Biochemist: The target is a Rhodomicrobium protein annotated as "Twin-arginine translocation pathway signal".

Its sequence, possibly a single domain, is: MDHVNRRAVLTGLAAAAATVASGAARADDWKAYHNPRFDFSFEYPGWFAAADTSENSDGSRFEAKDGAAILAYGSWNALDENPLTIEQHEAFVRGNDDYSGLTYRFADAKTLVLSGLRGETVYYEKYLLVRDNDLILNLQITYPAQYKPVYDPLIGRMAKSLRYNQ

The starting minibinder is: SYELQFFYKALLRPLKKVSEKEQKKFSKEFKKIADEFLASDKESKKAERKFIRKMYKLVEEIKKAAQ

Predicted structure:
Amino acid sequence: MDHVNRRAVLTGLAAAAATVASGAARADDWKAYHNPRFDFSFEYPGWFAAADTSENSDGSRFEAKDGAAILAYGSWNALDENPLTIEQHEAFVRGNDDYSGLTYRFADAKTLVLSGLRGETVYYEKYLLVRDNDLILNLQITYPAQYKPVYDPLIGRMAKSLRYNQ
Amino acid sequence: SYELQFFYKALLRPLKKVSEKEQKKFSKEFKKIADEFLASDKESKKAERKFIRKMYKLVEEIKKAAQ
Repeated sequence: MDHVNRRAVLTGLAAAAATVASGAARADDWKAYHNPRFDFSFEYPGWFAAADTSENSDGSRFEAKDGAAILAYGSWNALDENPLTIEQHEAFVRGNDDYSGLTYRFADAKTLVLSGLRGETVYYEKYLLVRDNDLILNLQITYPAQYKPVYDPLIGRMAKSLRYNQ
Repeated sequence: SYELQFFYKALLRPLKKVSEKEQKKFSKEFKKIADEFLASDKESKKAERKFIRKMYKLVEEIKKAAQ
């Protein structure tokens, strides 16, 4: 596996993608989502459109014309008096989908990030325990692998923007 | 509800590993729990926490049956 030139290739592709994104959708054209039920927010590129809001307002889905998608929602982490730890939540998350293509994992007491490939689709998933571990925030981003030069540079900003507002 | 979708996904893999009779039994139990939740006050923390507890228990029961 040749990782030595990966930075140079990614830098060139990211620069080209950033130039195209800046030309087509200005860097200042980001939008913010606020969830009124669970009082959380995140920011996303302005070319995504709201596609669905759940009937109980736990979250919303956003879609771009290139096939990229975002799902953001909250859920209570209340199993009797013993809320799930990040590790316990990860066990359920990893049982829900195919993670054989996992390329990146981060976990600490409050945060889980899982990212990788499902066929030709990149996935990036972030889970936050907030509100004294009472609430789990979910941010799930998918995009066609051919658009990694567009989306890889943007993931950090989206993920960092996920927050509980109280 | 995206939370309901999460639990539906959590059931799928272990459910494939149990007998057809058990698949029918667990699917009926899932529907009962989901229907109780959908009929409840959607803003009730108590109702949603009860739903979550029942769903995690159901997933564990199916996984045990799948062994």

Structural biologist: Every structure and binding change here is a computed prediction, with nothing measured.

Biochemist: Which way do E3P and A10Q together shift affinity?

Structural biologist: Downward; predicted affinity drops. Binder E3 and A10, in helix 1, make backbone hydrogen bonds to target D58 and N96, respectively. The variant cannot be placed reliably, so its contacts are unknown. Proline lacks a backbone NH and may disturb the first bond, but either mutation could be responsible.

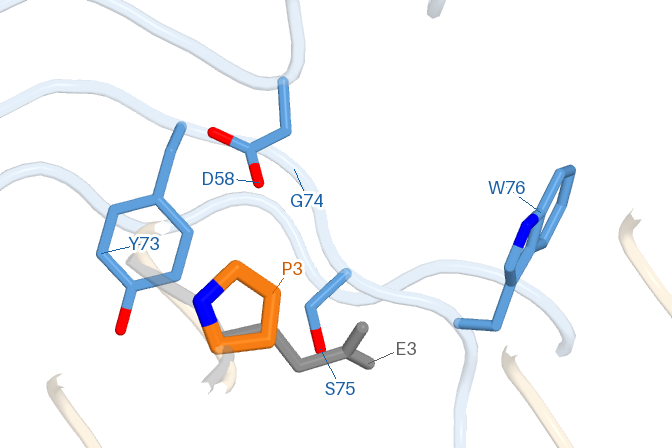
E3P near target D58 and S75, with the old side chain gray, the new one orange and target residues blue. These views use one predicted model apiece and draw its polar contacts as dashes; the text follows the consensus of the predictions, so the two can differ.

Biochemist: Would K42A with R53L disrupt binding?

Structural biologist: No, predicted binding looks undisturbed. Binder K42, in a loop, only grazes target R37 and E55, and alanine makes no lasting contact. In helix 3, R53L trades a salt bridge with target D80 for packing on target A78 and L79, which may compensate. The start remains the working design.

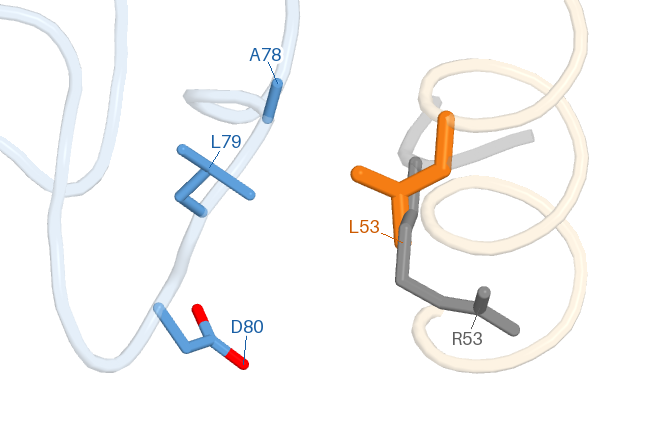
R53L beside target A78, L79 and D80.

Biochemist: Would ordering K42L with Y56F give me a better binder?

Structural biologist: No, an equivalent one is predicted. Binder L42 rests against target N56. Without its hydroxyl, the ring at binder position 56 keeps target L79 and F92 but loses L84, suggesting that the ring does most of the work on this hydrophobic patch. Neither mutation is kept.

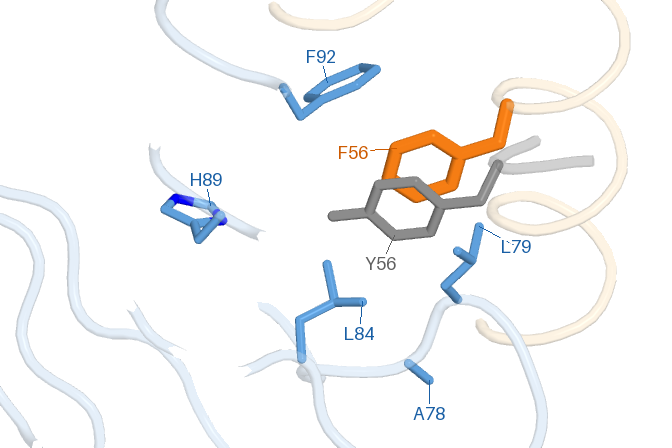
Y56F among target L79, L84 and F92.

Biochemist: Is binding worse or better with R49D and V59M?

Structural biologist: Worse, by prediction. Binder R49 forms a salt bridge with target D134, and binder V59 touches target F92. No dependable pose emerges for the variant. Aspartate could repel target D134, or methionine could fit poorly, and this step cannot separate the two.

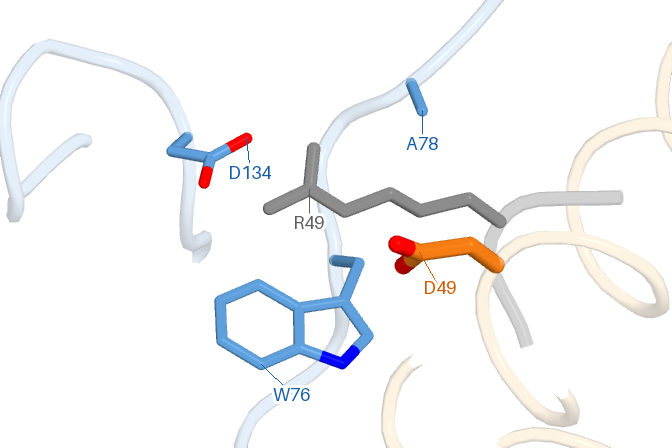
R49D with target W76, A78 and D134.

Biochemist: Tell me whether K9Y with E48V binds better or worse than the working design.

Structural biologist: Worse, as modelled. The mutations remove two salt bridges, binder K9 to target D97 and binder E48 to target R37. E48 also hydrogen-bonds to target W76. The new arrangement is uncertain, but losing complementary charges is a plausible cost.

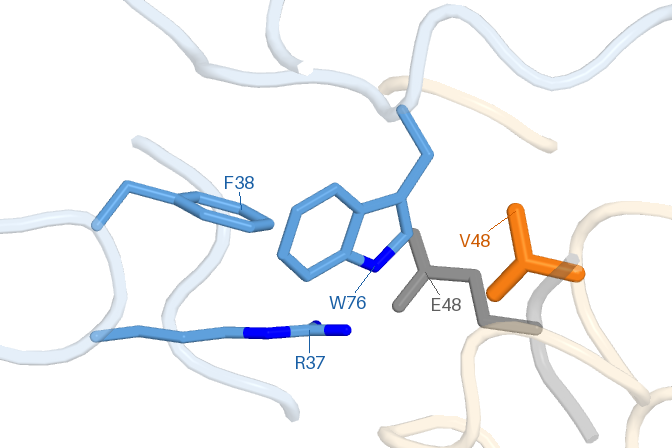
E48V near target R37, F38 and W76.

Biochemist: Predict the direction in which K42T and R49K shift affinity.

Structural biologist: Upward; predicted affinity rises, and both join the working design. Binder T42 settles against target N56 with a backbone hydrogen bond, and its neighbour E43 now touches that asparagine too. Binder K49 retains the bridge to target D134 and adds packing on W76. Either gain might outweigh the bonds that binder K9 and R13 lose with target D97.

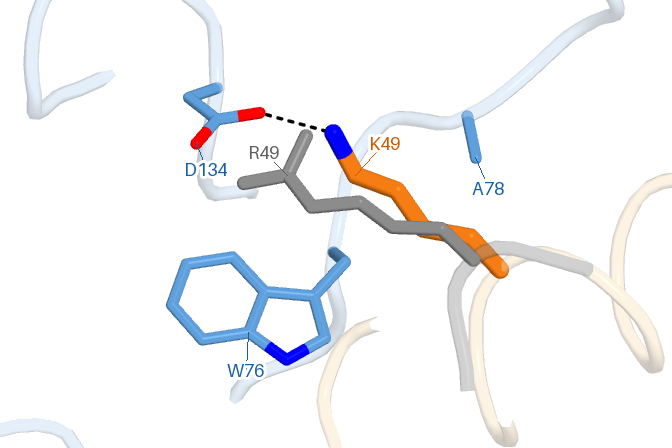
R49K beside target W76, A78 and D134.

Biochemist: Would Y2N with F6A disrupt binding?

Structural biologist: Yes, predicted binding falls sharply. Binder Y2 nestles among target S54, D58, G59, S60, L71 and Y73 and hydrogen-bonds to D52, while binder F6 lies against target F92 and V93. The variant has no trustworthy placement, but two much smaller side chains probably cannot fill the space those rings occupy.

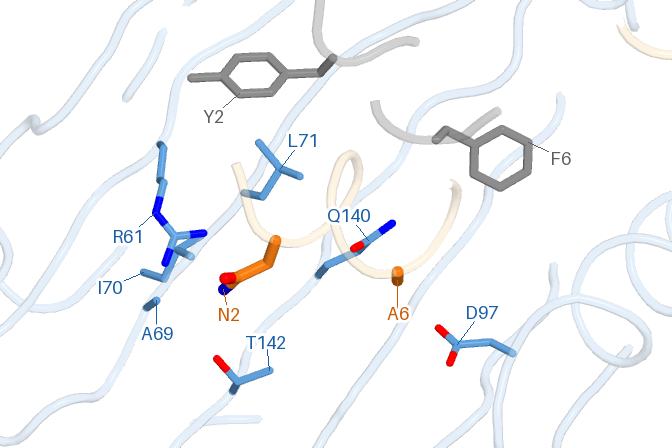
Y2N and F6A laid onto the earlier design's pose, with target residues including R61, L71 and D97.

Biochemist: Would ordering F7M get me a better binder than I have now?

Structural biologist: No, expect an equivalent binder. Methionine touches target F92 as phenylalanine does, so a flexible hydrophobic side chain seems able to stand in for the ring. Elsewhere, binder R53 loses its packing against target D80. The working design keeps F7.

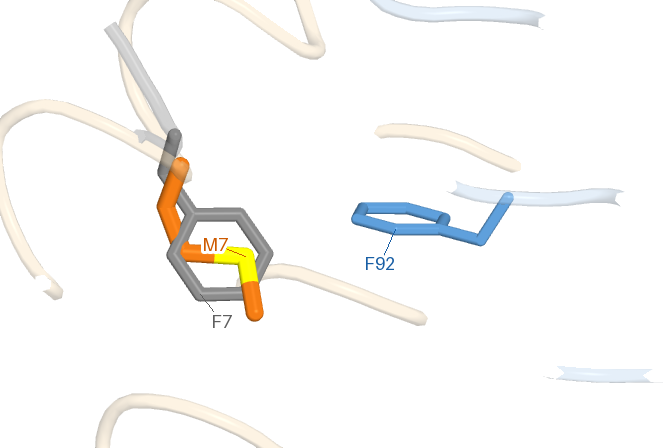
F7M next to target F92.

Biochemist: Is binding worse or better with K9V and A10L?

Structural biologist: Far worse, the prediction says. Binder V9 touches target N96, which lysine only brushes, and binder L10 keeps alanine's partners, target F92 and N96. However, binder F7 loses target F92, binder R13 loses target N96, and binder E48 loses its hydrogen bond to target W76. The bulkier leucine may wedge the surfaces apart, though valine, a poorer helix former, could contribute.

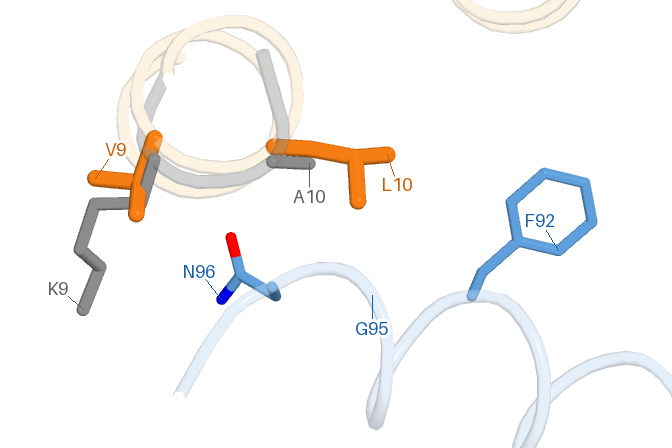
A10L and K9V by target F92, G95 and N96.

Biochemist: Does S1D with I52L bind better or worse than the working design?

Structural biologist: Worse, as computed. Binder S1 hydrogen-bonds to target D58, whereas aspartate bonds to target N56 and brings a negative charge close to that of D58. Binder I52 touches target W76 and A78, and leucine keeps only A78. Repulsion, lost packing or both could explain the drop.

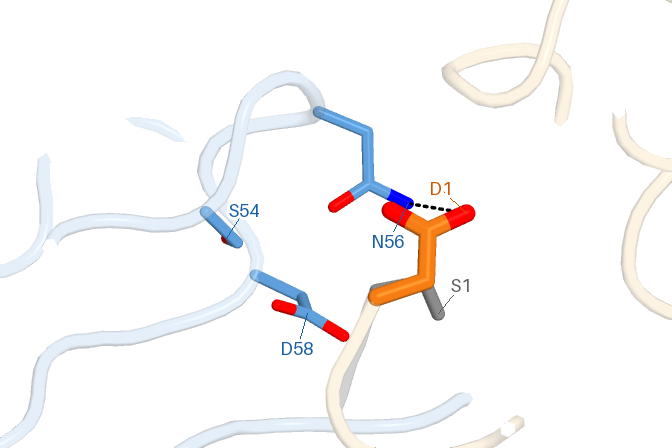
S1D near target S54, N56 and D58.

Biochemist: Which way does Y2Q alone move affinity?

Structural biologist: Steeply downward, by prediction. The variant finds no convincing pose. Glutamine can form hydrogen bonds, but it lacks the broad ring that tyrosine sets against target G59, L71 and Y73 while reaching D52. This single mutation isolates how much the modelled interface depends on binder Y2.

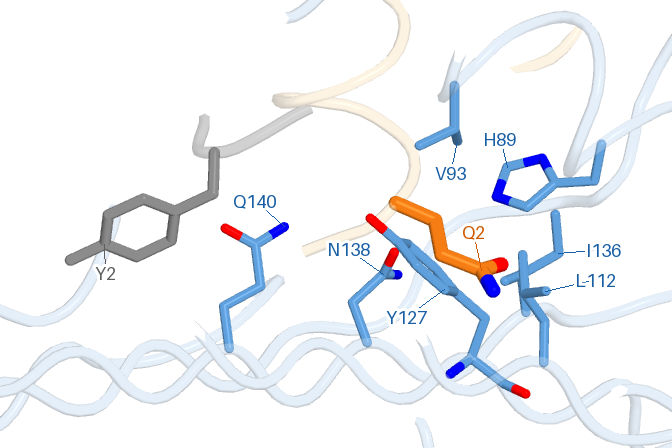
Y2Q laid onto the earlier design's pose, with target residues including H89, V93 and Y127.

Biochemist: Would E3I with V59I disrupt binding?

Structural biologist: No, it greatly enhances predicted binding, and both mutations are carried forward. Binder I3 keeps the backbone hydrogen bond to target D58 and the contact with S75. Binder I59 still meets target F92, and binder K63 gains a hydrogen bond to target N96. These small changes hardly explain so large a gain. Removing a negative charge near target D58 may help, as may extra hydrophobic bulk against F92.

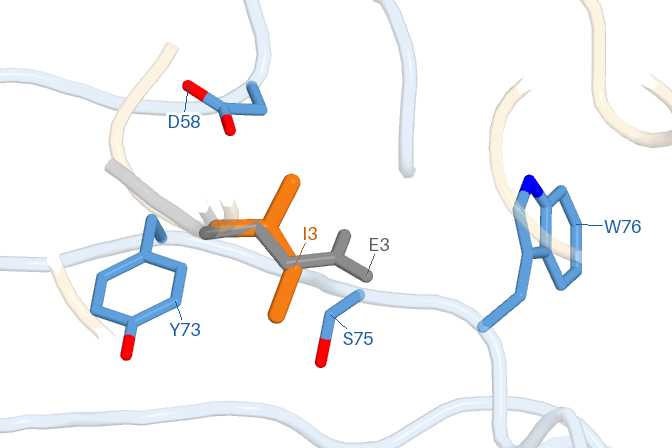
E3I beside target D58, Y73 and S75.

Biochemist: Would ordering E48D with I59L give me a better binder?

Structural biologist: No, a worse one is predicted. Binder D48 keeps the salt bridge to target R37 but loses the hydrogen bond to the backbone of W76, perhaps because it is one carbon shorter. Binder L59 still touches target F92, while binder A10 no longer does. Both mutations are conservative, so reach or shape probably matters at one site or both.

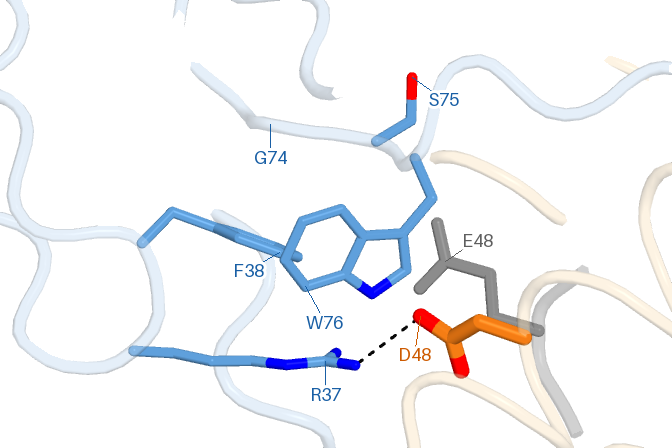
E48D with target R37, F38 and W76.

Biochemist: Is binding worse or better with S1T and K45Y?

Structural biologist: Worse, as modelled. Binder T1 gains a backbone hydrogen bond to target E55 and touches N56. Binder Y45 stays against target W76 but gives up lysine's salt bridge to D134, and binder K49 loses both of those partners too. Leaving that aspartate without either lysine may be the cost.

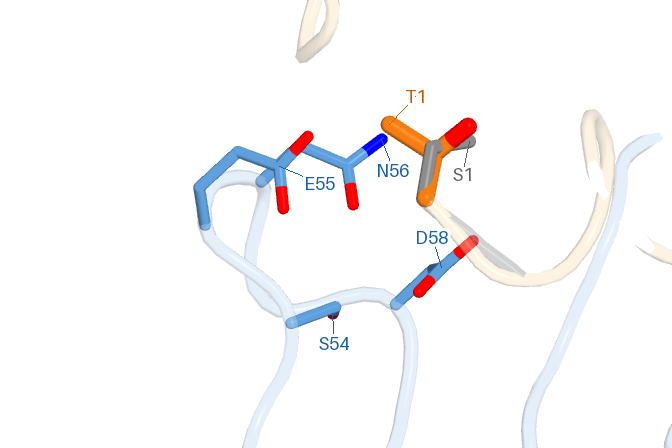
S1T near target S54, E55, N56 and D58.

Biochemist: Tell me how S1F with Y2A compares with the working design.

Structural biologist: Its predicted binding is far worse. Binder F1 picks up contacts with target S54, E55 and N56. Binder A2 retains the backbone bond to target D58, but it loses the bond to D52 and all of tyrosine's packing except on Y73. As with Y2Q, the missing tyrosine is the likely cause, and a ring next door does not replace it.

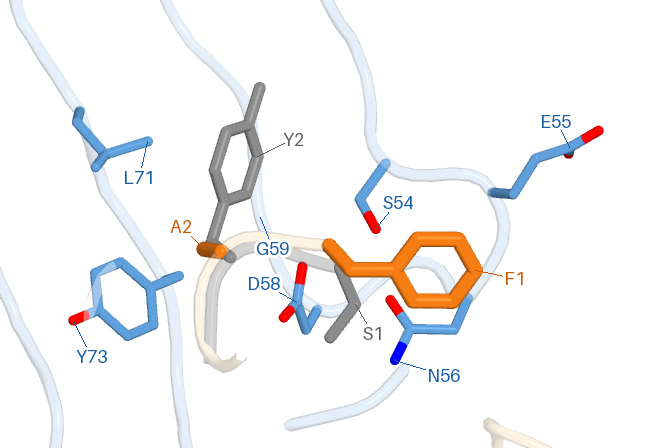
Y2A and S1F among target S54, N56, D58, L71 and Y73.

Biochemist: Predict how K9Q and Y56E shift affinity.

Structural biologist: Downward; affinity is expected to drop. Binder K9 hardly reaches target N96, and glutamine has no stable partner. Binder E56 keeps target F92 but loses L84, and binder F6, A10 and R13 each shed a contact. Since phenylalanine also loses target L84 without apparent harm, a charge on this hydrophobic patch is the more plausible problem, although K9Q cannot be excluded.

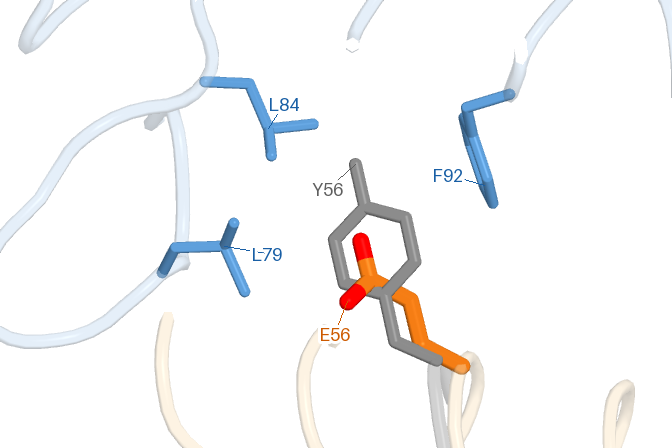
Y56E by target L79, L84 and F92.

Biochemist: Would S1H with K49L disrupt binding?

Structural biologist: No, computed binding looks about the same, and neither is kept. Binder H1 leans on target N56, which serine only skims. Binder L49 holds target W76 but gives up A78 and the bridge to D134. That bridge seems dispensable, perhaps because binder K45 can still pair with the same aspartate.

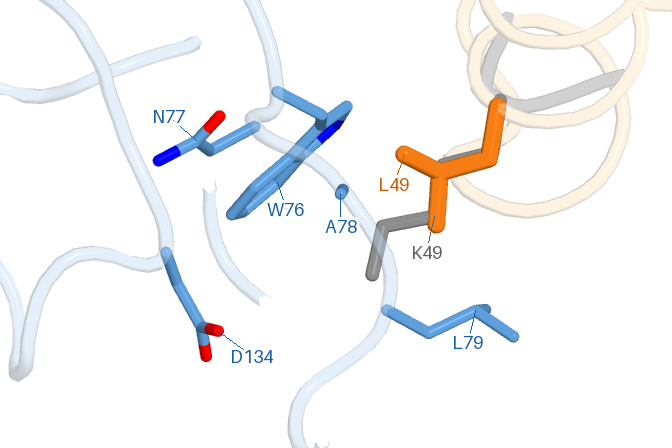
K49L beside target W76, A78 and D134.

Biochemist: Would ordering R13F give me a better binder?

Structural biologist: Yes, a better one is predicted, and it becomes the working design. Phenylalanine lies against the same target loop residues as arginine, N96, D97 and D98. Elsewhere, binder E43 gains packing on target R37, and binder K63 loses its bond to target N96. The contacts give no clear explanation, though a rigid, flat ring may cover this loop better than a flexible chain.

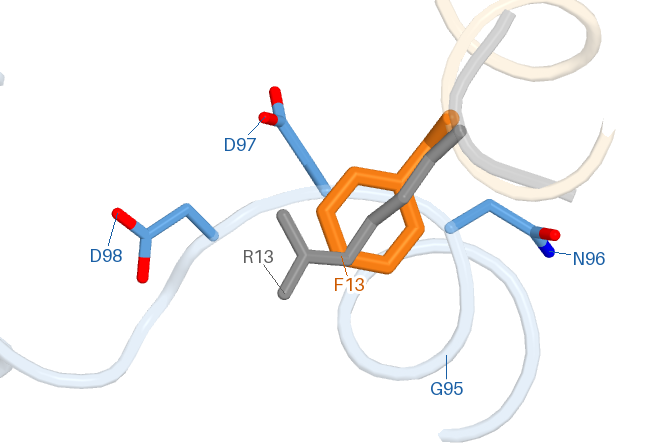
R13F against target N96, D97 and D98.

Biochemist: Is binding worse or better with F13N and E43L?

Structural biologist: Worse, by prediction. Binder N13 scarcely reaches target N96 and D97, consistent with that position needing bulk. Binder L43 still touches target R37 and N56 but loses the backbone hydrogen bond to R37, so either mutation may contribute.

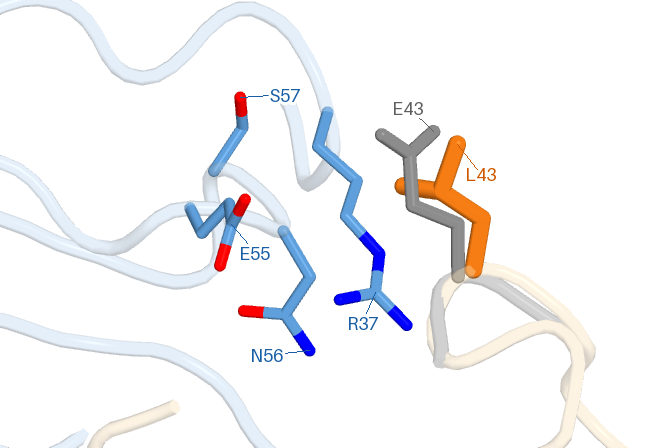
E43L near target R37, E55 and N56.

Biochemist: Which design ranks best overall?

Structural biologist: The one carrying E3I, R13F, K42T, R49K and V59I. It is predicted to bind far better than the start, with a confidently modelled interface.

Its sequence is: SYILQFFYKALLFPLKKVSEKEQKKFSKEFKKIADEFLASDTESKKAEKKFIRKMYKLIEEIKKAAQ

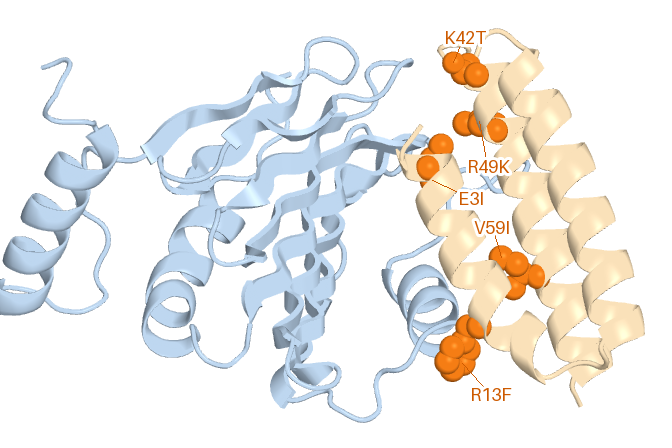
The whole final complex, with the target pale blue, the binder pale orange and side chains that differ from the start as orange spheres.

Biochemist: What does this target want from a binder?

Structural biologist: Most clearly, the predictions favor tyrosine at binder position 2, packed against target L71 and Y73 and hydrogen-bonded to D52. They also favor a hydrophobic cluster around target F92, made of binder F6, F7, A10, Y56 and I59, with methionine tolerated at 7 and apparently phenylalanine at 56. At binder position 13, phenylalanine is preferred over arginine against the target's N96 to D98 loop.

Around target W76, they favor complementary charges, with binder E48 facing target R37 and at least one positive side chain, as at binder 45, facing target D134. The best design also has I3 against target D58 and T42 against target N56, though each is supported only as half of a pair.

Above all, the predictions argue against giving up binder Y2. Less certainly, because the mutations come in pairs, they disfavor proline at binder position 3, larger residues at 10, a shorter acid at 48, and negative charges at 1, 49 or 56, which face the target's aspartates or its hydrophobic patch.